The target is a DUF4369 domain-containing protein from Hymenobacter.

Target sequence: MHKFLLACLTLLLPQLLQAQNLFESFKPGTYYLADSRRVHYEGQLKVHSNELVVKDNQGKVTRFKPEEVYYIKLADRTRFLPSAGFLLSGKQINSSLVEVLDSGSVMLMRYEHVTTMAPMMGASGNMVSYGGRSAQSVYLLQLADASEPTALPSAGMASSKKFREALAPYVGARPDLVQLLADKRISTNNLADFIHALNTGQPFVTATAETSTF

Starting minibinder: QSPLALLLGESPEQQLPVFRSYRRFRRALFAERRERGEDPDEEEAEAEAEDEAEEEELLRAVRQ

Co-folded model of the target and the binder:
Amino acid sequence: MHKFLLACLTLLLPQLLQAQNLFESFKPGTYYLADSRRVHYEGQLKVHSNELVVKDNQGKVTRFKPEEVYYIKLADRTRFLPSAGFLLSGKQINSSLVEVLDSGSVMLMRYEHVTTMAPMMGASGNMVSYGGRSAQSVYLLQLADASEPTALPSAGMASSKKFREALAPYVGARPDLVQLLADKRISTNNLADFIHALNTGQPFVTATAETSTF
Amino acid sequence: QSPLALLLGESPEQQLPVFRSYRRFRRALFAERRERGEDPDEEEAEAEAEDEAEEEELLRAVRQ
Repeated sequence: MHKFLLACLTLLLPQLLQAQNLFESFKPGTYYLADSRRVHYEGQLKVHSNELVVKDNQGKVTRFKPEEVYYIKLADRTRFLPSAGFLLSGKQINSSLVEVLDSGSVMLMRYEHVTTMAPMMGASGNMVSYGGRSAQSVYLLQLADASEPTALPSAGMASSKKFREALAPYVGARPDLVQLLADKRISTNNLADFIHALNTGQPFVTATAETSTF
Repeated sequence: QSPLALLLGESPEQQLPVFRSYRRFRRALFAERRERGEDPDEEEAEAEAEDEAEEEELLRAVRQ
């Protein structure tokens, strides 16, 4: 019983494969299934890119594939939906659950690319270090008329040229947003606010502190 | 007002692109099943009719 409370309190401590379990703790939320979209389901949820895991109030665990899910809203307001496939560094990623960061003329989503490199723990040190911090966010953009989302290049903390060039087609005739890109003011830390300004027609508002809590 | 809109706690303007994304996902699934040699035509037609009706309702609500 105290293990659940201790696990919540230790979320700040990264560890090898056990640190992955911090992102795998169940969180309260609601979900909607593809064949029953108007039925409100509640449970303790774990959202992985390849499945939704639900624990009910009796402790029974049920797993849903992305194609069985319509929509997911966690109590912390995190939202997920199934996404069509996309290319990631030349590899086709098939249907998956992705986080919705903003919606509108441009959909902004986040795909969690989890690498389970546990087999490398005994072979060499390079892939073992990867196991403790194997989750990597990939940001996806999709226009309303596009059949598939497009993965953005990795930007790191600094705005890279490839990242800005990938974003540029989406800002259209918004000279304020074009200037922000040219000035290297947009990174993954404020990307959601940038796309929100695009989707709503509102001016971009700098809210850089929010990225540390999501 | 759409019951789906109330269920999700979002405005029609916010929901329309989400629902369109879901429709694209469903179409991709049927296309994949067809490439595997399955015959999903009846299921796909039923899904498309249902989804088109839902999208039309959302679109009407956006234009209000």

Nothing here is measured in a lab: the structures are predicted, and each effect is judged from the computed interface.

The first variant is F25A. Phe25, in the binder's first helix, lies against the target's Pro66, Glu67, Pro82, Ser83 and Ser95. With alanine there, the modelled interaction gets much weaker. Ala25 still meets Pro82 and Ser83 but cannot reach the rest of the patch, and a new salt bridge from binder Glu57 to target Arg38 does not compensate. The broad coverage of the ring is probably what is missed.

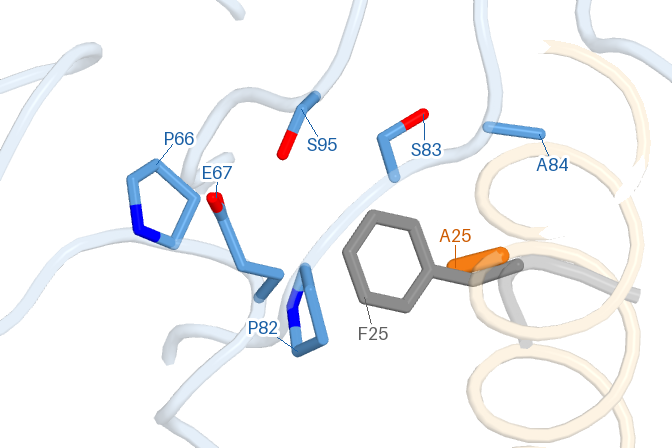
F25A, with the old side chain in gray, the new one in orange, and target residues including Pro66, Glu67 and Pro82 in blue. These views use one predicted model apiece and draw its polar contacts as dashes; the description keeps to bonds found in a majority of the models.

L4P, also made on the starting design, replaces a leucine in the binder's N-terminal loop that rests against target Tyr70. The edit is predicted to be beneficial, and this variant becomes the current lead. Pro4 has no lasting contact of its own, but its neighbours rearrange. Binder Leu6 now meets target Arg38, while binder Leu7 trades Arg38 and a backbone hydrogen bond to target Tyr32 for the target's Tyr70 and Tyr71. The gain may be indirect, with Leu7 settling onto an aromatic surface that suits it.

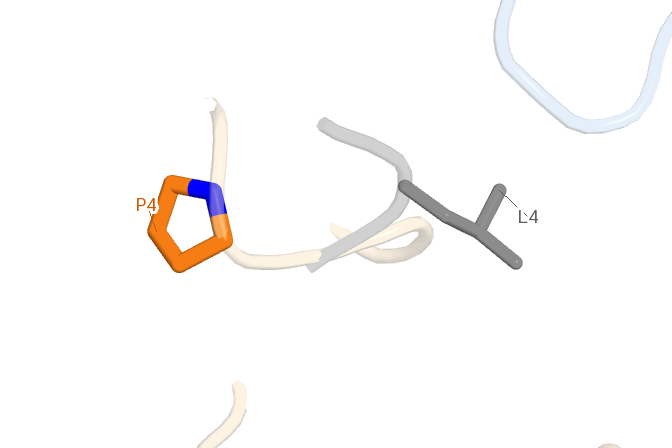
L4P, with the old binder laid onto the new pose and no target residue near enough to draw.

Further along the loop, E10Q removes the charge of Glu10, which forms a salt bridge with target Lys73 and both touches and hydrogen-bonds to target Tyr71. The predicted effect is negative. Gln10 only grazes the target's Tyr71, Lys73 and Arg79, and binder Val18 loses contact with target Tyr70. Since glutamine is nearly the same size as glutamate, the lost charge is the likely cause.

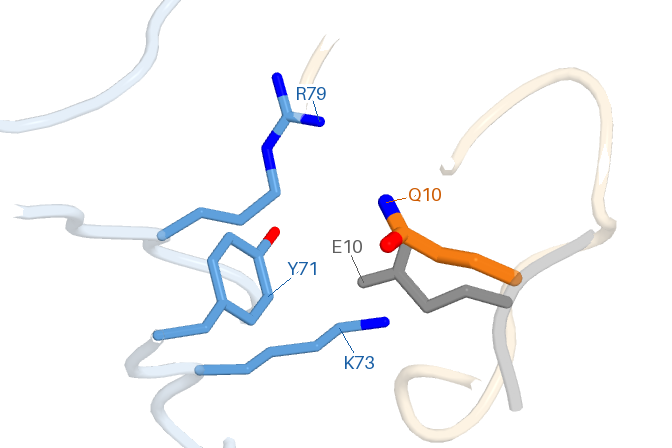
E10Q beside target Tyr71, Lys73 and Arg79.

E32R reverses the charge of a first-helix residue that just brushes target Ser95. It is predicted to be neutral and is not kept. Arg32 lies along target Asn94 and hydrogen-bonds to its backbone, while binder Phe25 loses touch with Ser95. The gain and loss may cancel, or this rim of the site may matter little.

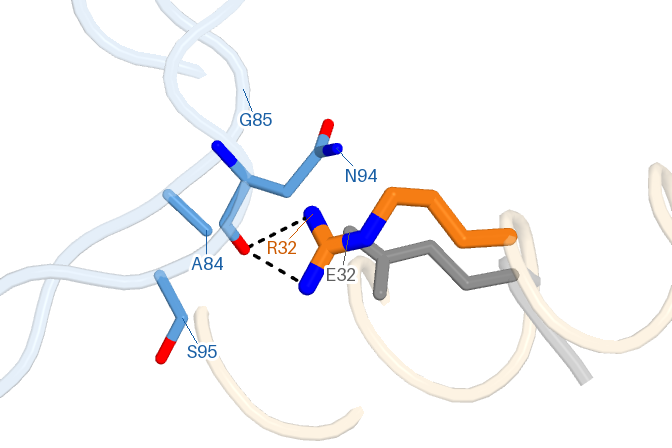
E32R near target Ala84, Gly85, Asn94 and Ser95.

P17F+E54I edits both helices. Binder Pro17 sits against target Ser103 and Gly104, and Glu54, in the second helix, forms a salt bridge with target Arg37. The pair is expected to enhance affinity, and both edits join L4P in the current lead. Phe17 reaches the target's Leu81, Val100 and Met107 as well as Ser103, whereas Ile54 hardly meets Arg37 or Arg38. Binder Gln14 also gains a hydrogen bond to target Arg79, and binder Phe19 leaves target Tyr70. Covering a hydrophobic patch with a ring is a plausible explanation, but the edits arrive together and neither can take the credit.

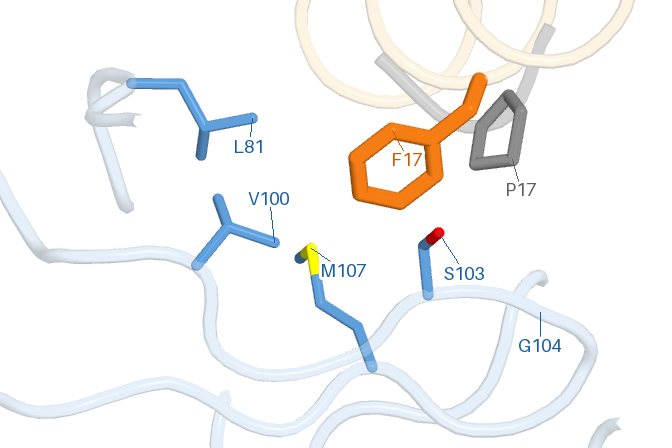
P17F among target Leu81, Val100, Ser103, Gly104 and Met107.

V18I enlarges a first-helix valine that contacts the target's Tyr70 and Tyr71. The modelled interaction is essentially unchanged, so valine stays. Ile18 keeps both tyrosines and extends to target Leu81, and binder Gln14 picks up a hydrogen bond to target Ser103. There seems to be room for the extra carbon but little need for it.

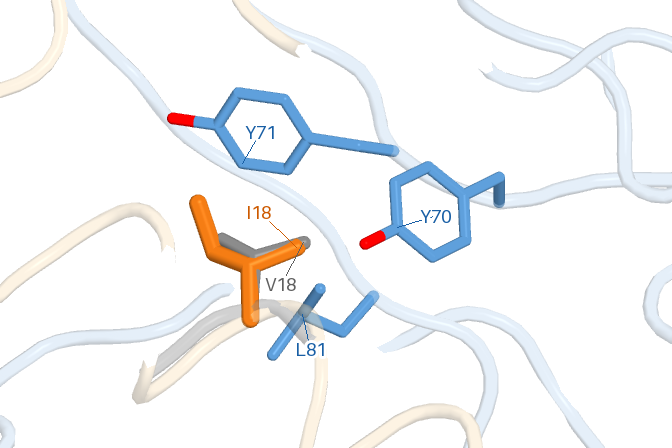
V18I with target Tyr70, Tyr71 and Leu81.

Back in the loop, P4A replaces a proline that has only glancing contact with target Arg38. The predicted effect is neutral, and the current lead keeps Pro4. Ala4 makes no persistent contact with the target. Because alanine does as well as proline, the earlier gain probably came from removing leucine, and owed little to the rigidity of the proline ring.

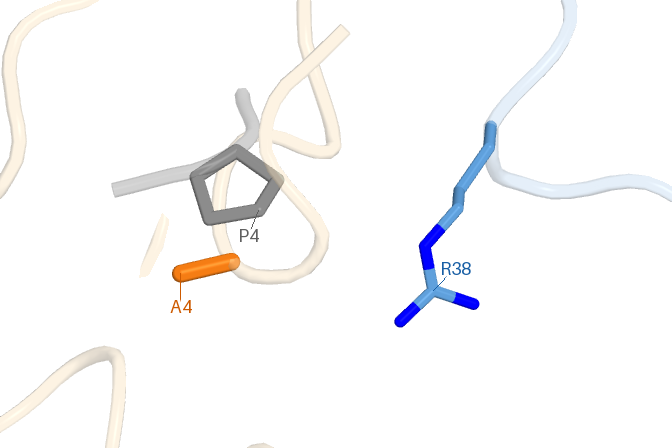
P4A near target Arg38.

E10Y+R26E alters two charged positions. Binder Glu10 is paired with target Lys73, and binder Arg26 sits near the like charge of target Arg37. The combination is computed to be strongly unfavorable. Tyr10 lies against target Tyr71 and Lys73 and hydrogen-bonds to the former, but the salt bridge is gone, and Glu26 finds no stable partner. Binder Leu7, Gln14 and Phe17 also lose target Tyr70, Arg79 and Leu81, respectively. A penalty for losing the acid would agree with E10Q, although R26E may share the blame.

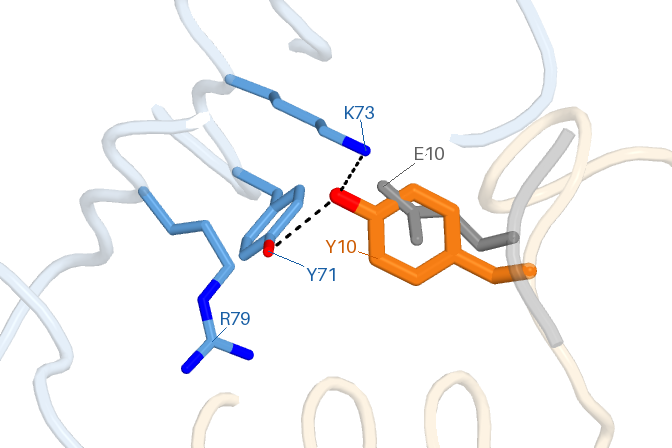
E10Y beside target Tyr71, Lys73 and Arg79.

In Q14L+I54E, binder Gln14, which hydrogen-bonds to target Arg79, becomes leucine, and Ile54, at the fringe of target Arg37 and Arg38, returns to glutamate. This variant is expected to reduce affinity. Leu14 contacts the target's Tyr71, Ser103 and Met107, and Glu54 forms salt bridges with both Arg37 and Arg38. However, binder Phe17 shifts away from target Val100 and Ser103 toward Gln142, and binder Arg24 loses its hydrogen bond to target Ala144. Leucine may be crowding the phenylalanine, or restoring Glu54 may undo part of the earlier gain.

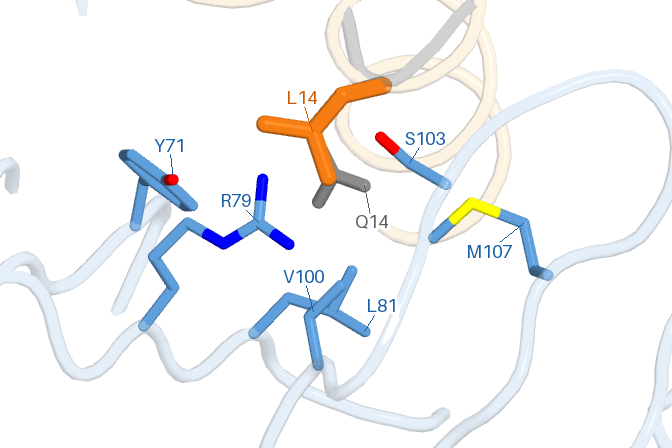
Q14L, with the old binder laid onto the new pose, near target Tyr71, Arg79, Ser103 and Met107.

E10D+A28Q shortens the acid that pairs with target Lys73 and lengthens binder Ala28, a first-helix residue that scarcely reaches target Ala84 and Ser147. Together the edits are predicted to be neutral, and neither is carried forward. Asp10 preserves the salt bridge and Gln28 meets Ala84. Binder Leu8 gains a backbone hydrogen bond to Lys73, while Gln14 loses its bond to target Arg79. This suggests that charge matters more than length at position 10.

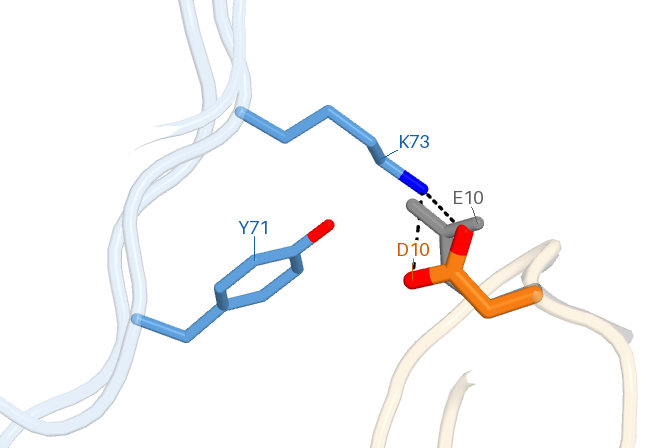
E10D with target Tyr71 and Lys73.

R24L replaces a first-helix arginine that hydrogen-bonds to the backbone of target Leu143 and Ala144. Predicted affinity stays about where it was, and Arg24 is retained. The leucine side chain cannot make those bonds and merely skims the target's Gln142, Ala144, Ala146 and Ser147. The bonds appear to add little, perhaps because water can satisfy that backbone about as well.

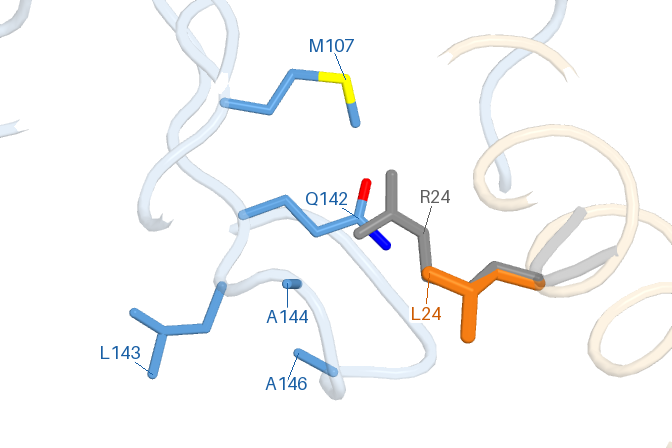
R24L near target Gln142, Leu143, Ala144 and Ala146.

F25G removes the side chain of binder Phe25, which in the current lead spans the target's Pro66, Glu67, Pro82, Ser83, Ala84 and Ser95. The edit is predicted to be highly deleterious. Gly25 retains only a faint contact with Ala84, and binder Phe17 and Arg24 each lose part of their hold on the target. Glycine may also loosen the helix, but the similar result with alanine points to the missing ring.

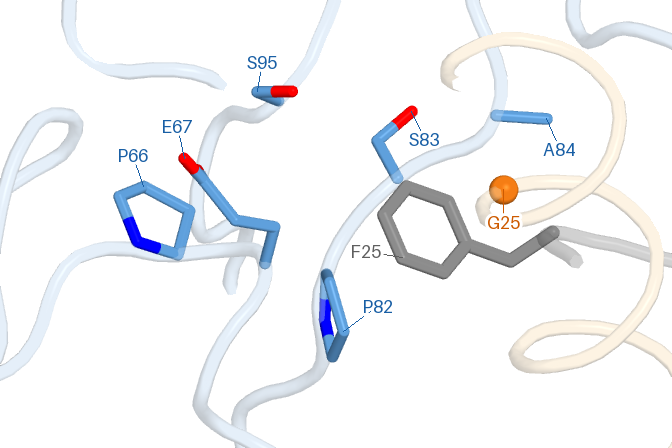
F25G facing target Pro66, Glu67, Pro82, Ser83, Ala84 and Ser95.

F25V puts a branched aliphatic side chain in place of the same ring, opposite target Pro66, Pro82 and their neighbours. The modelled interaction gets weaker, though less severely than with glycine. Val25 touches only target Pro82 and Ser83. Its hydrophobic bulk may recover something, but it seems too short to bridge the patch.

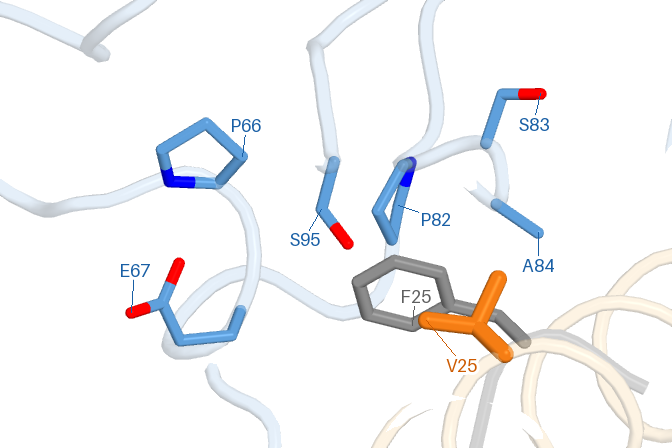
F25V with target Pro66, Glu67, Pro82, Ser83, Ala84 and Ser95.

A5T+A28H changes two binder alanines with only marginal contacts, Ala5 in the loop near target Arg38 and Ala28 near target Ala84 and Ser147. The result is computed to be neither favorable nor unfavorable, and both alanines stay. Thr5 remains at the margin of Arg38, while His28 leans on target Ala84 and Glu148. As with glutamine at position 28, extra contact at this edge appears to be tolerated without adding much.

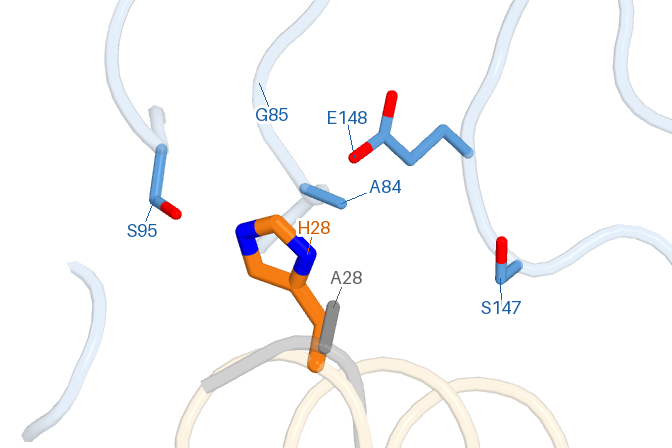
A28H near target Ala84, Ser147 and Glu148.

F25L+R26Q edits adjacent binder residues, the ring that covers the patch around target Pro66 and Pro82 and the arginine close to target Arg37. The predicted effect is negative. Leu25 contacts only target Pro82 and Ala84, and Gln26 has no consistent partner. Any relief of charge repulsion is not enough to rescue the pair. The other edits at position 25 make the lost ring the likelier cause, though a cost from R26Q cannot be excluded.

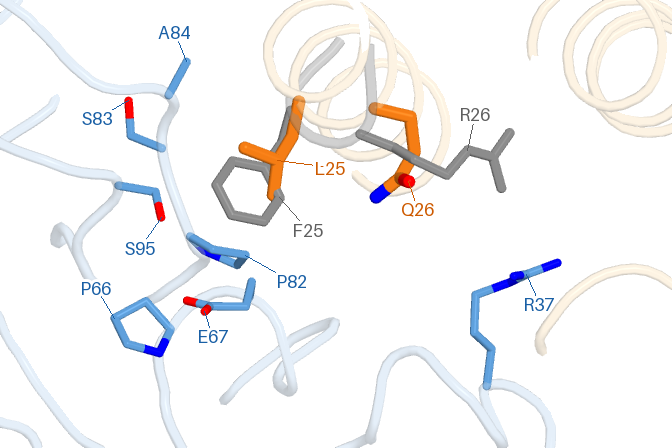
F25L+R26Q with target residues including Arg37, Pro66, Pro82 and Ala84.

Q14H exchanges the binder glutamine that hydrogen-bonds to target Arg79 for histidine. It is expected to leave affinity much the same and is not adopted. His14 rests against Arg79 and hydrogen-bonds to target Tyr71 instead, so one polar contact seems to stand in for another.

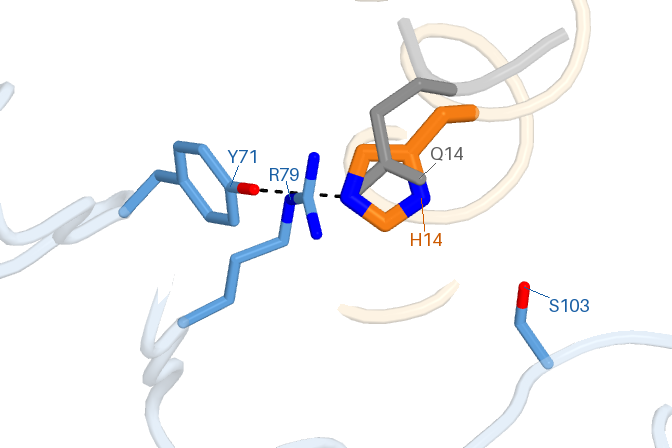
Q14H beside target Tyr71, Arg79 and Ser103.

F17A+Y22F trims two aromatic residues of the first helix. Phe17 contacts the target's Leu81, Val100, Ser103 and Met107, and Tyr22 contacts its Ala34, Arg37 and Tyr70. The pair is predicted to be neutral, leaving the current lead in place. Phe22 keeps the same partners, so the hydroxyl looks dispensable. Ala17, however, only brushes target Ser103, Gly104 and Met107, and the contacts do not explain why that loss is tolerated. Either Y22F compensates or Phe17 contributes less than its packing suggests.

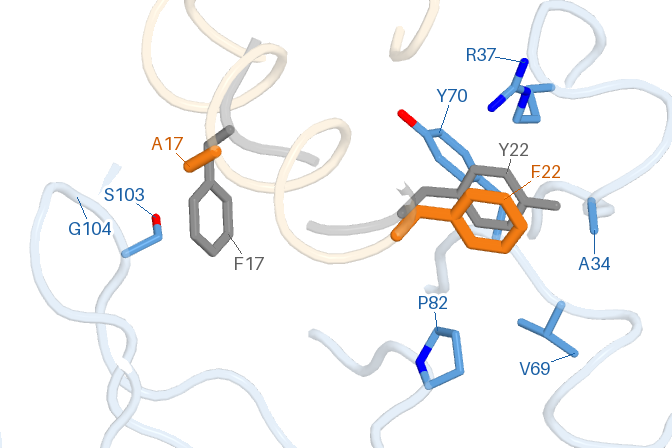
F17A+Y22F with target residues including Ala34, Arg37, Tyr70, Ser103 and Gly104.

The best design overall is L4P+P17F+E54I. Its modelled interaction is much stronger than that of the starting design, and its interface is predicted with confidence.

Final sequence: QSPPALLLGESPEQQLFVFRSYRRFRRALFAERRERGEDPDEEEAEAEAEDEAIEEELLRAVRQ

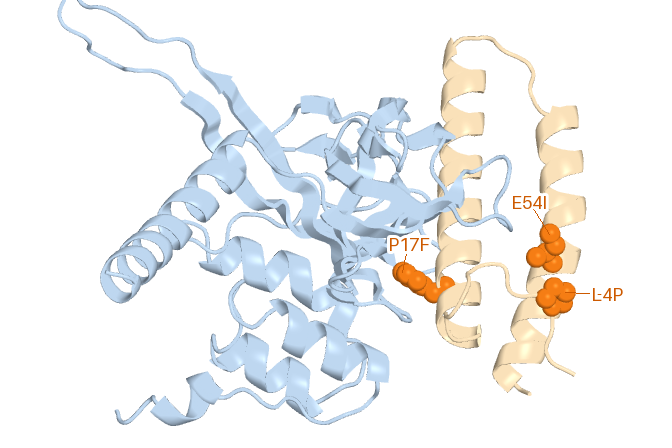
The final complex, with the target in pale blue, the binder in pale orange, and the side chains changed by L4P+P17F+E54I as orange spheres.

Against this target, the predictions most clearly favor a large aromatic side chain at binder position 25 and an acid at position 10. Phe25 spans the surface from target Pro66 to Pro82 and Ser95, and every variant with something smaller there fares worse. At position 10, glutamate or apparently aspartate can pair with target Lys73. The predictions also prefer proline or alanine to leucine at position 4, probably because this lets binder Leu7 join Val18 and Tyr22 around the target's Tyr70 and Tyr71.

Phe17 and Ile54 are favored as a pair, with their separate roles unresolved. Position 14 accepts glutamine or histidine, and positions 5, 24, 28 and 32 tolerate the edits tried without benefiting. The things to avoid are shrinking Phe25, removing the charge at position 10, and assuming that more contacts must help: variants that add salt bridges from the second helix to target Arg37 or Arg38 can still have a weaker modelled interaction.